# Exploring a nanobody against protein HRI1

The surface of protein HRI1 from Microbotryomycetes that this nanobody covers is made of β-strands and neighbouring loops, with a mix of hydrophobic, polar and charged side chains. All structures and effects on binding described here are computed predictions, not measurements.

Target sequence: MQPLVSTRVSLAWPPAAPFEDTDTLVIQGRTGFFLDLRIFISGPRVGEIDWASAGVKTFLPDSTPENPKAVFDANIDSRRPPPNPSSPSPTDPPLPDEGSFTTLPNGDVLETGSMSNPDADGAVQPYEEVWRRFPVEEDVRVLILASEDGKAFIGRVGRWEVALKDATNSTPFLAWRRDQQEDGWAEIYLVGGEEARWQLPHLPDEVAGGVGDRVELGGRSWVIKENS

Starting nanobody: DVQLQASGGGSVQAGGSLRLSCVASQNLFFGPNSGWYRQVPGSQRERVALISITVTSYAGSVEGRFTISRDNAKNSIYLQMNNLKPEDSAVYYCRAGRFFDYWGQGTQVTVSS

The two are predicted to dock like this:
Amino acid sequence: MQPLVSTRVSLAWPPAAPFEDTDTLVIQGRTGFFLDLRIFISGPRVGEIDWASAGVKTFLPDSTPENPKAVFDANIDSRRPPPNPSSPSPTDPPLPDEGSFTTLPNGDVLETGSMSNPDADGAVQPYEEVWRRFPVEEDVRVLILASEDGKAFIGRVGRWEVALKDATNSTPFLAWRRDQQEDGWAEIYLVGGEEARWQLPHLPDEVAGGVGDRVELGGRSWVIKENS
Amino acid sequence: DVQLQASGGGSVQAGGSLRLSCVASQNLFFGPNSGWYRQVPGSQRERVALISITVTSYAGSVEGRFTISRDNAKNSIYLQMNNLKPEDSAVYYCRAGRFFDYWGQGTQVTVSS
Repeated sequence: MQPLVSTRVSLAWPPAAPFEDTDTLVIQGRTGFFLDLRIFISGPRVGEIDWASAGVKTFLPDSTPENPKAVFDANIDSRRPPPNPSSPSPTDPPLPDEGSFTTLPNGDVLETGSMSNPDADGAVQPYEEVWRRFPVEEDVRVLILASEDGKAFIGRVGRWEVALKDATNSTPFLAWRRDQQEDGWAEIYLVGGEEARWQLPHLPDEVAGGVGDRVELGGRSWVIKENS
Repeated sequence: DVQLQASGGGSVQAGGSLRLSCVASQNLFFGPNSGWYRQVPGSQRERVALISITVTSYAGSVEGRFTISRDNAKNSIYLQMNNLKPEDSAVYYCRAGRFFDYWGQGTQVTVSS
């Protein structure tokens, strides 16, 4: 896969008109690992996470270069409740998180599919998302780490960093975003206060090792998912 | 029709203070690069201070001396500049937006020895 950094231009639940109430950043490495952070920037929940997830993107068997089709397998997901030992696990499998992609004339990318609509009590509805890619160099540096339990991810693609940690019964979902400026990294979003900084340490400029190797960072062990 | 209007620049002696203001025609100061930048002729614009929904950040050269703030009711951001130095002399630009960058027209700050 090519590394990419993209933002969402709009979301639509047809036949309703498109809208956008978030600042969304998705970073993706060369092997399909992704981190997706969407922060409300308008409406009653300004500053809260709309949706954050991290995991692996895989192309579907019927995917083509002209019409890519992918499934997103999220290891962590802010919309998935933490396990509750007092309640039985659901017996039905979750719906696949799949999307079809079409390049628009202006170079933006239209994603179509069906997903749960939080504004309609979780009803599964057709959607249209329009994405815009930031320019990234072909040789862009990619570093993606995951905690050993797979419940936290920290990623860098070029000048963008995102870190996410799944909620537990005692800890809310944690997230931060940093963008590189001329004089160093600037913190753009922080969700969860000092706990987020403590549990999701900043990435060093470089790490030694390859996929599957461990890195000590912030007093914890992390597994390299990509270092390229 | 989106517009940013920067103001509050001027001339001051070293050690002095100035307060910059930037008013937007609509609520725009919620994106990731909202804040203040500065430019000396012949150089690129550089970050001075950013303000997001959740955090503020500063260039190292101004940290502790400058303070960025927001007033959402007035669609405005501010930069309080204390203990000004000659190297702070520049045109100061406010910035807003997410994918479409909106820039103010700039306001000149001149700090004399």

Residues are numbered sequentially along each chain, without an antibody numbering scheme.

## Trial 1

Q: The starting nanobody has no reliable modelled placement, so its contacts are unknown. What does V55→K in CDR2 do?

A: The modelled interaction gets weaker, and V55 stays. The placement remains uncertain, so no contact explains why a long, charged side chain does worse.

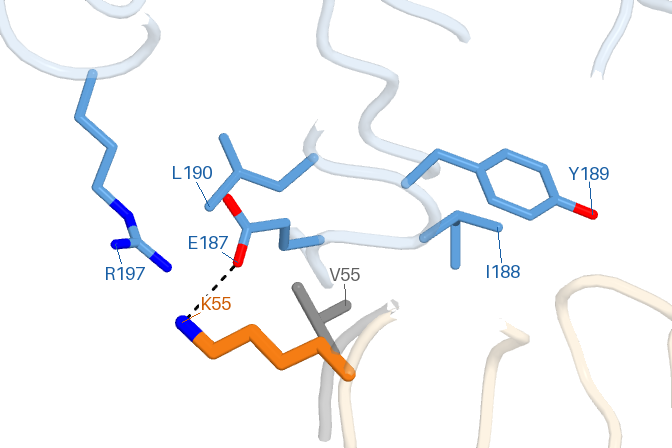
V55→K, with the old side chain in gray, the new one in orange and target E187, I188, Y189 and L190 in blue. The close-ups each come from a single predicted structure, whose polar contacts are dashed; only those that persist from model to model count as bonds in the text.

## Trial 2

Q: What about F99→I in CDR3, where the phenylalanine's contacts are likewise unknown?

A: It is predicted to strengthen binding greatly and is carried forward. The nanobody now has a defined placement, with I99 against target V9. A compact aliphatic group may fit this strand better than an aromatic ring.

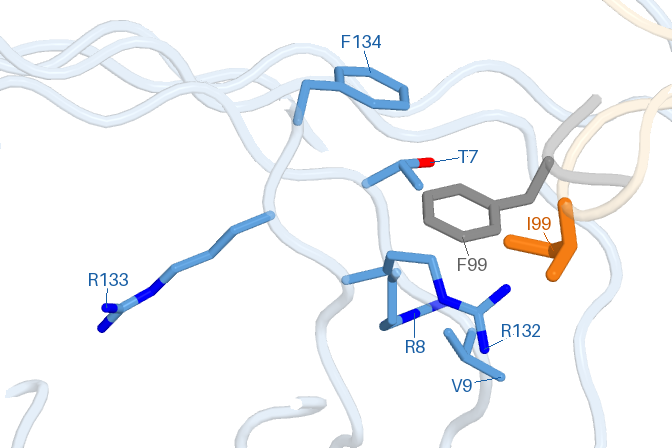
F99→I beside target T7, R8, V9 and R132.

## Trial 3

Q: F30 in CDR1 rests on target I41, and I53 in CDR2 on target V46, G47 and Y189. How do F30→I and I53→V fare together?

A: They come out ahead in the prediction, and both are kept. I30 still meets I41, while V53 retains the isoleucine's partners and adds I41. Valine may settle more snugly into this hydrophobic patch, though this trial cannot separate the mutations.

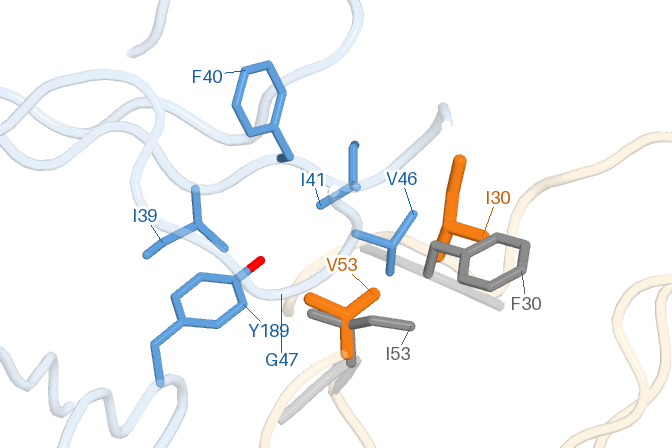
F30→I and I53→V near target I41, V46, G47 and Y189.

## Trial 4

Q: P32 in CDR1 lies against target D23, and binder V53 against target I41, V46, G47 and Y189. What follows from P32→A with V53→L?

A: The pair is predicted to be very damaging and is dropped. A32 forms a backbone hydrogen bond to D23, but L53 loses Y189. A looser CDR1 or a poorly fitting leucine could be responsible.

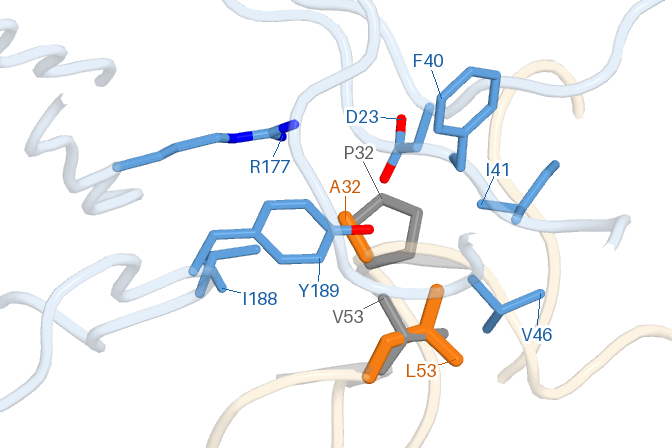
P32→A and V53→L with target D23, I41, V46 and Y189.

## Trial 5

Q: N33 in CDR1 has no consistent contact with the target. What is the effect of N33→T?

A: It is predicted to be tolerated, with essentially no change, so N33 stays. Threonine finds no lasting partner either, which probably explains the indifference.

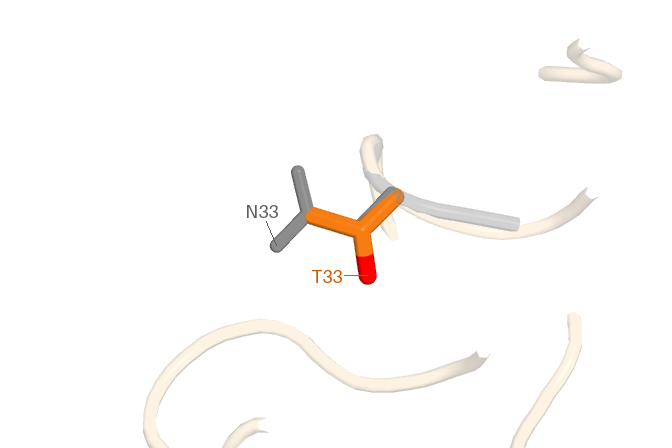
N33→T, with no target residue near enough to draw.

## Trial 6

Q: Binder V53 occupies the target's I41, V46, G47 and Y189 patch. Its neighbour T54 touches G47 and Y189 and hydrogen-bonds to the backbone of target L190. What happens with V53→W and T54→I?

A: The modelled interaction gets much weaker, and neither is kept. The nanobody can no longer be placed reliably. Tryptophan may crowd the patch, and isoleucine lacks threonine's hydrogen-bonding hydroxyl.

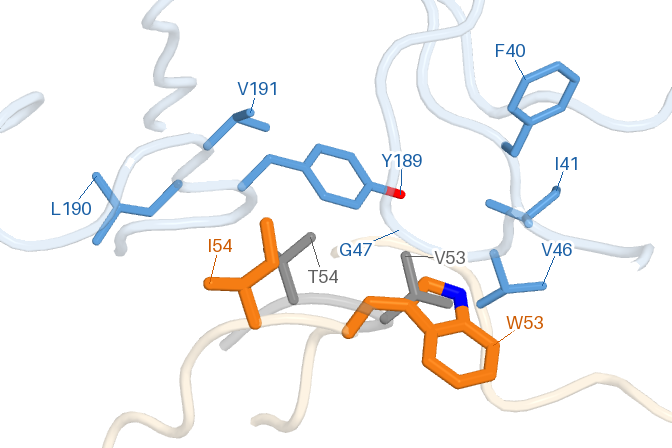
V53→W and T54→I near target I41, V46, G47, Y189 and L190.

## Trial 7

Q: S52 in CDR2 hydrogen-bonds to the backbone of target I188 and touches Y189, while binder V53 spans its hydrophobic patch. How does S52→G with V53→I compare?

A: It comes out far behind the best design so far in the prediction. G52 has no stable contact, and I53 holds only target I41 and V46. Binder R98 gains a salt bridge to target D23, apparently too little to offset the loosened CDR2.

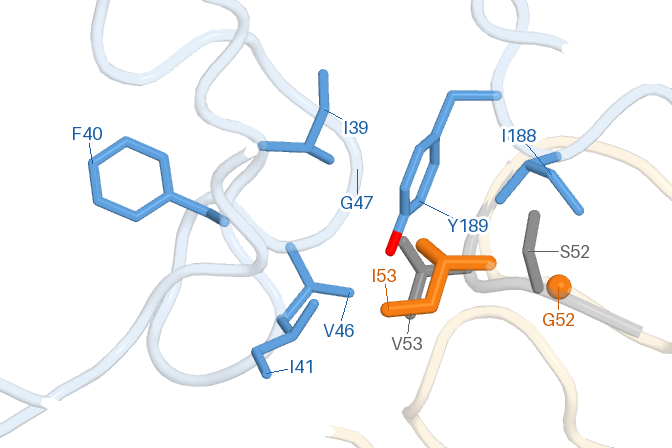
S52→G and V53→I with target I41, V46, I188 and Y189.

## Trial 8

Q: L50 in CDR2 only grazes target Q181, A186 and I188. What does L50→E bring?

A: It is predicted to impair binding, so leucine stays. E50 hydrogen-bonds to Q181, but binder framework residue Y37 loses its own bond to Q181. The salt bridge from binder R98 to target D23 also appears. Glutamate may merely trade one hydrogen bond for another while placing a charge beside hydrophobic residues.

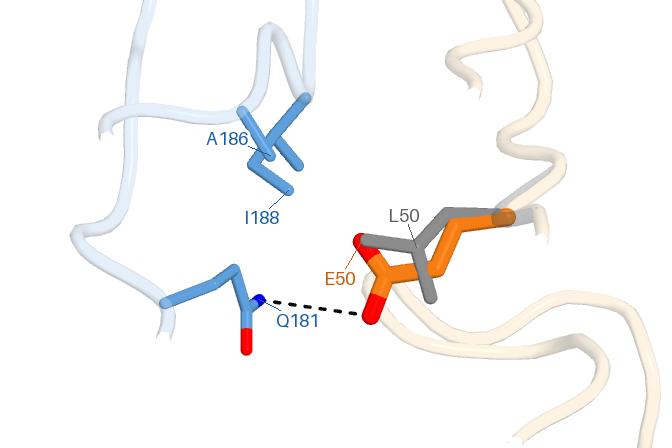
L50→E beside target Q181, A186 and I188.

## Trial 9

Q: Binder I30 touches target I41, and binder S52 engages target Y189 and the I188 backbone. What comes of I30→M with S52→Y?

A: They are predicted to weaken binding sharply and are discarded. No dependable placement remains to show why. Tyrosine may be too large for the serine's space, but methionine could also contribute.

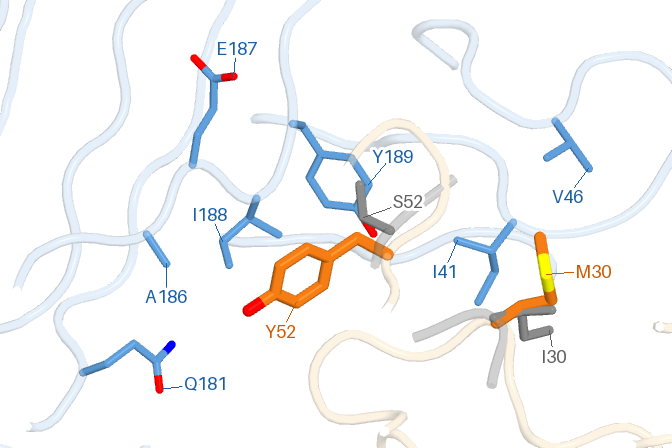
I30→M and S52→Y near target I41, E187, I188 and Y189.

## Trial 10

Q: L28 in CDR1 has no regular target partner, and F100 in CDR3 just brushes target R132. How do L28→V and F100→D fare?

A: The pair is predicted to be advantageous and joins the best design so far. Neither new residue contacts the target consistently, but binder I99 now also reaches target T7. Aspartate may suit the positive charge near R132, though the contacts credit neither mutation directly.

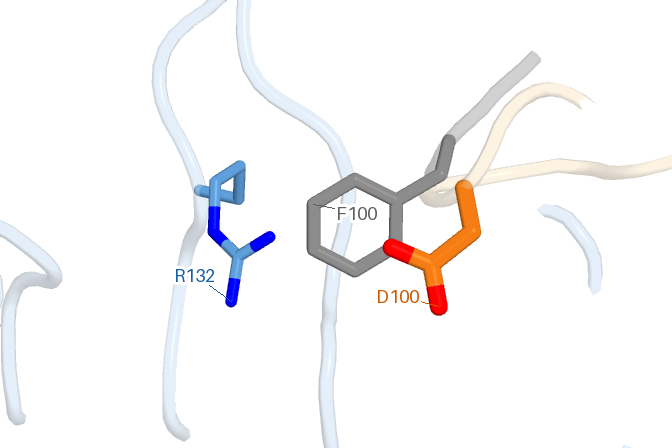
F100→D near target R132.

## Trial 11

Q: Binder V53 meets target I41, V46, G47 and Y189, while S57 in CDR2 lightly touches target A186 and E187. What about V53→F with S57→T?

A: This variant comes out behind in the prediction and is set aside. T57 keeps the same faint contacts, but F53 loses G47 and Y189. Binder R47 also leaves target A186, and binder V55 leaves target L190, suggesting that the ring displaces CDR2.

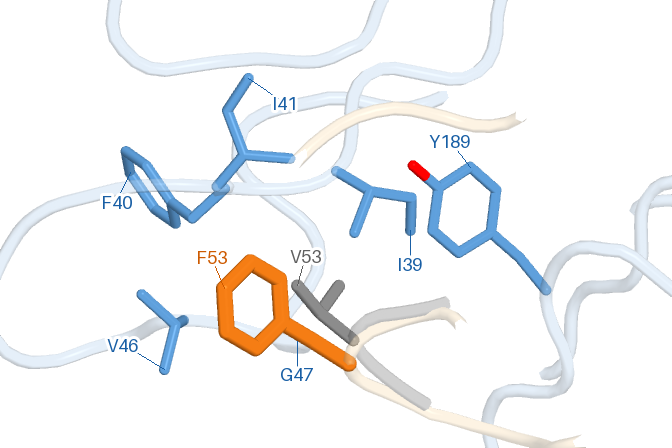
V53→F with target I41, V46, G47 and Y189.

## Trial 12

Q: Binder T54 touches target G47 and Y189 and bonds to the L190 backbone, while binder S57 skims target A186 and E187. What do T54→I and S57→H do?

A: They are predicted to impair binding severely and are dropped. I54 keeps the packing without the hydrogen bond, and H57 rests on A186. Binder V53 loses G47 and Y189, and binder V55 loses E187, although binder R47 bonds to the target G184 backbone and binder L50 meets target I188. The missing hydroxyl is a plausible cause, but histidine may share the blame.

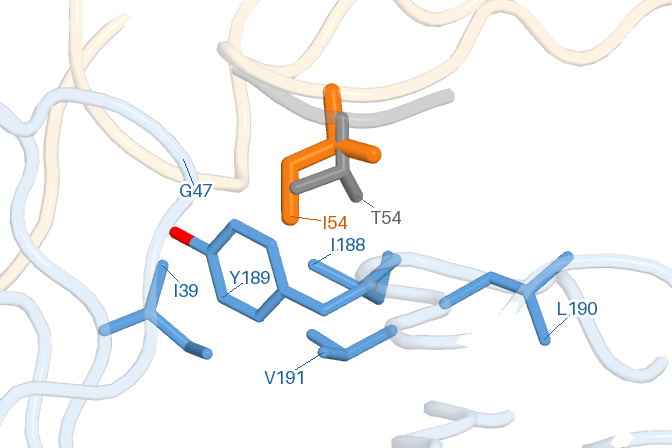
T54→I beside target G47, Y189 and L190.

## Trial 13

Q: Binder P32 sits on target D23, and A59 in CDR2 scarcely reaches target D183. What is the result of P32→V with A59→F?

A: The modelled interaction gets weaker, so neither is kept. V32 moves to target I188 and Y189, while F59 takes over target A186 from binder R47. R47 gains contacts with target D183 and the G184 backbone, and binder S57 bonds to the target E187 backbone. These added contacts do not explain the decline.

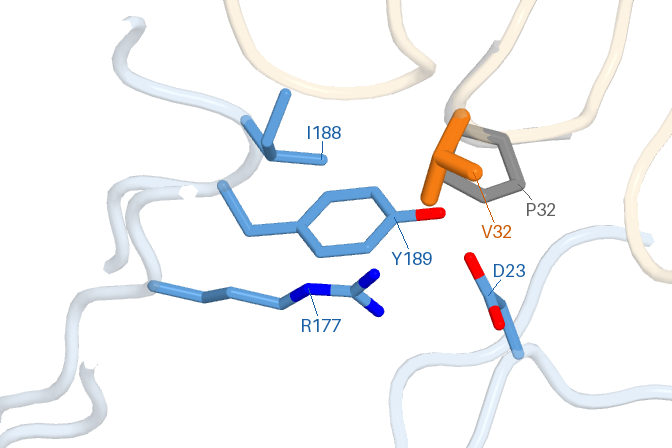
P32→V near target D23, R177, I188 and Y189.

## Trial 14

Q: What happens when P32→Q alone replaces the proline lying against target D23?

A: The mutation is predicted to weaken binding, and proline stays. Q32 finds no steady partner and binder I99 loses target T7, although binder D100 gains a salt bridge with target R132. Proline's rigid ring probably helps shape CDR1 against D23, consistent with the alanine and valine trials.

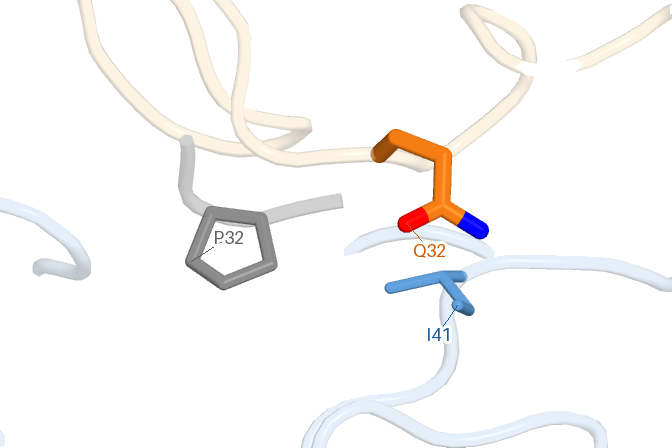
P32→Q near target I41, with the old binder superimposed on the new pose.

## Trial 15

Q: Binder I30 leans on target I41. What does I30→F, restoring the starting residue, do?

A: Predicted binding is about unchanged, and I30 is retained. F30 makes only glancing contact with target I41 and Y189. This suggests that I53→V supplies most of the gain in trial 3, although the surrounding sequence now differs.

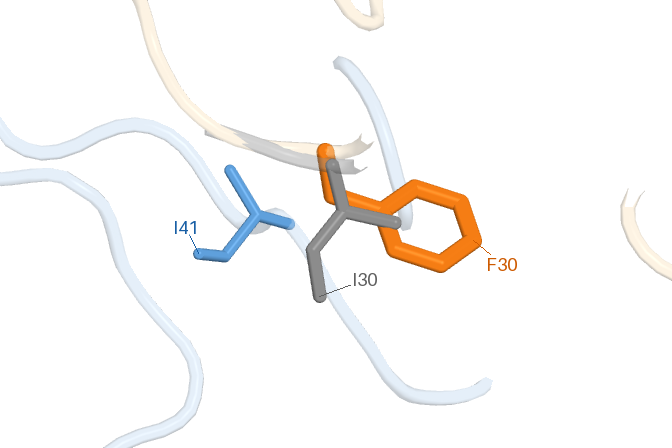
I30→F beside target I41.

## Trial 16

Q: Binder V53 contacts target I41, V46, G47 and Y189, and binder I99 contacts target T7, V9 and R132. How does V53→N with I99→W fare?

A: It is predicted to be highly damaging and is not kept. N53 holds only V46, while W99 retains the isoleucine's partners. Binder R98 trades packing on target D23 for a salt bridge. A polar amide probably suits the hydrophobic patch poorly, though tryptophan may also hurt, as phenylalanine does at 99.

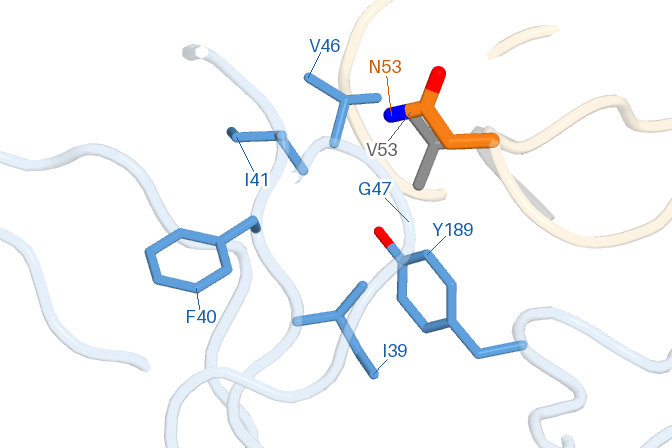
V53→N with target I41, V46, G47 and Y189.

## The resulting design

The best design overall carries L28→V, F30→I, I53→V, F99→I and F100→D. It comes out far ahead of the start in the prediction, with a confidently modelled interface.

Final sequence: DVQLQASGGGSVQAGGSLRLSCVASQNVFIGPNSGWYRQVPGSQRERVALISVTVTSYAGSVEGRFTISRDNAKNSIYLQMNNLKPEDSAVYYCRAGRIDDYWGQGTQVTVSS

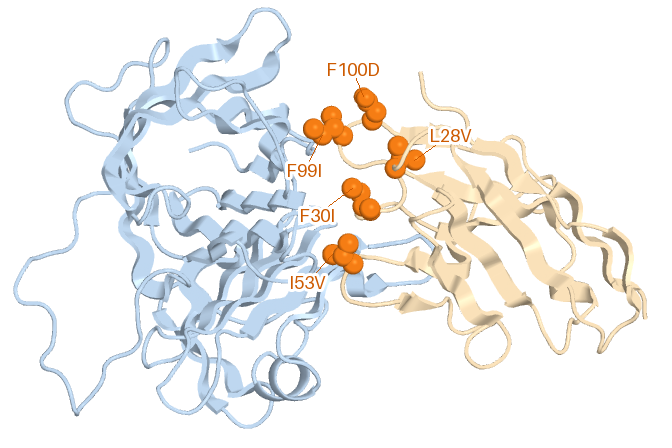
The whole final complex, with the target in pale blue, the binder in pale orange and side chains that differ from the start as orange spheres.

## What this target wants from a binder

The predictions favor a CDR2 lying closely along the target strand from E187 to L190. Small hydroxyl side chains at binder S52 and T54 bond to that strand's backbone, and V55 packs along it. At binder position 53, compact, hydrophobic valine appears best suited to target I41, V46, G47 and Y189. Every mutation at 52 to 54 comes paired with another, so these preferences are inferred.

The clearest single preference is isoleucine over phenylalanine at binder position 99, facing target T7, V9 and R132. Beside it, binder R98 hydrogen-bonds to target T7 and the R8 backbone. In CDR1, proline is favored at 32, while 30 accepts isoleucine or phenylalanine. Framework Y37 bonds to target Q181 and framework R47 pairs with target D183, though these, like R98, are untested by mutation.

The predictions argue against bulky or polar residues at binder position 53, loss of the small hydroxyl residues at 52 and 54, glutamate at 50 and lysine at 55. They favor preserving the close fit of CDR2 over gaining a salt bridge elsewhere.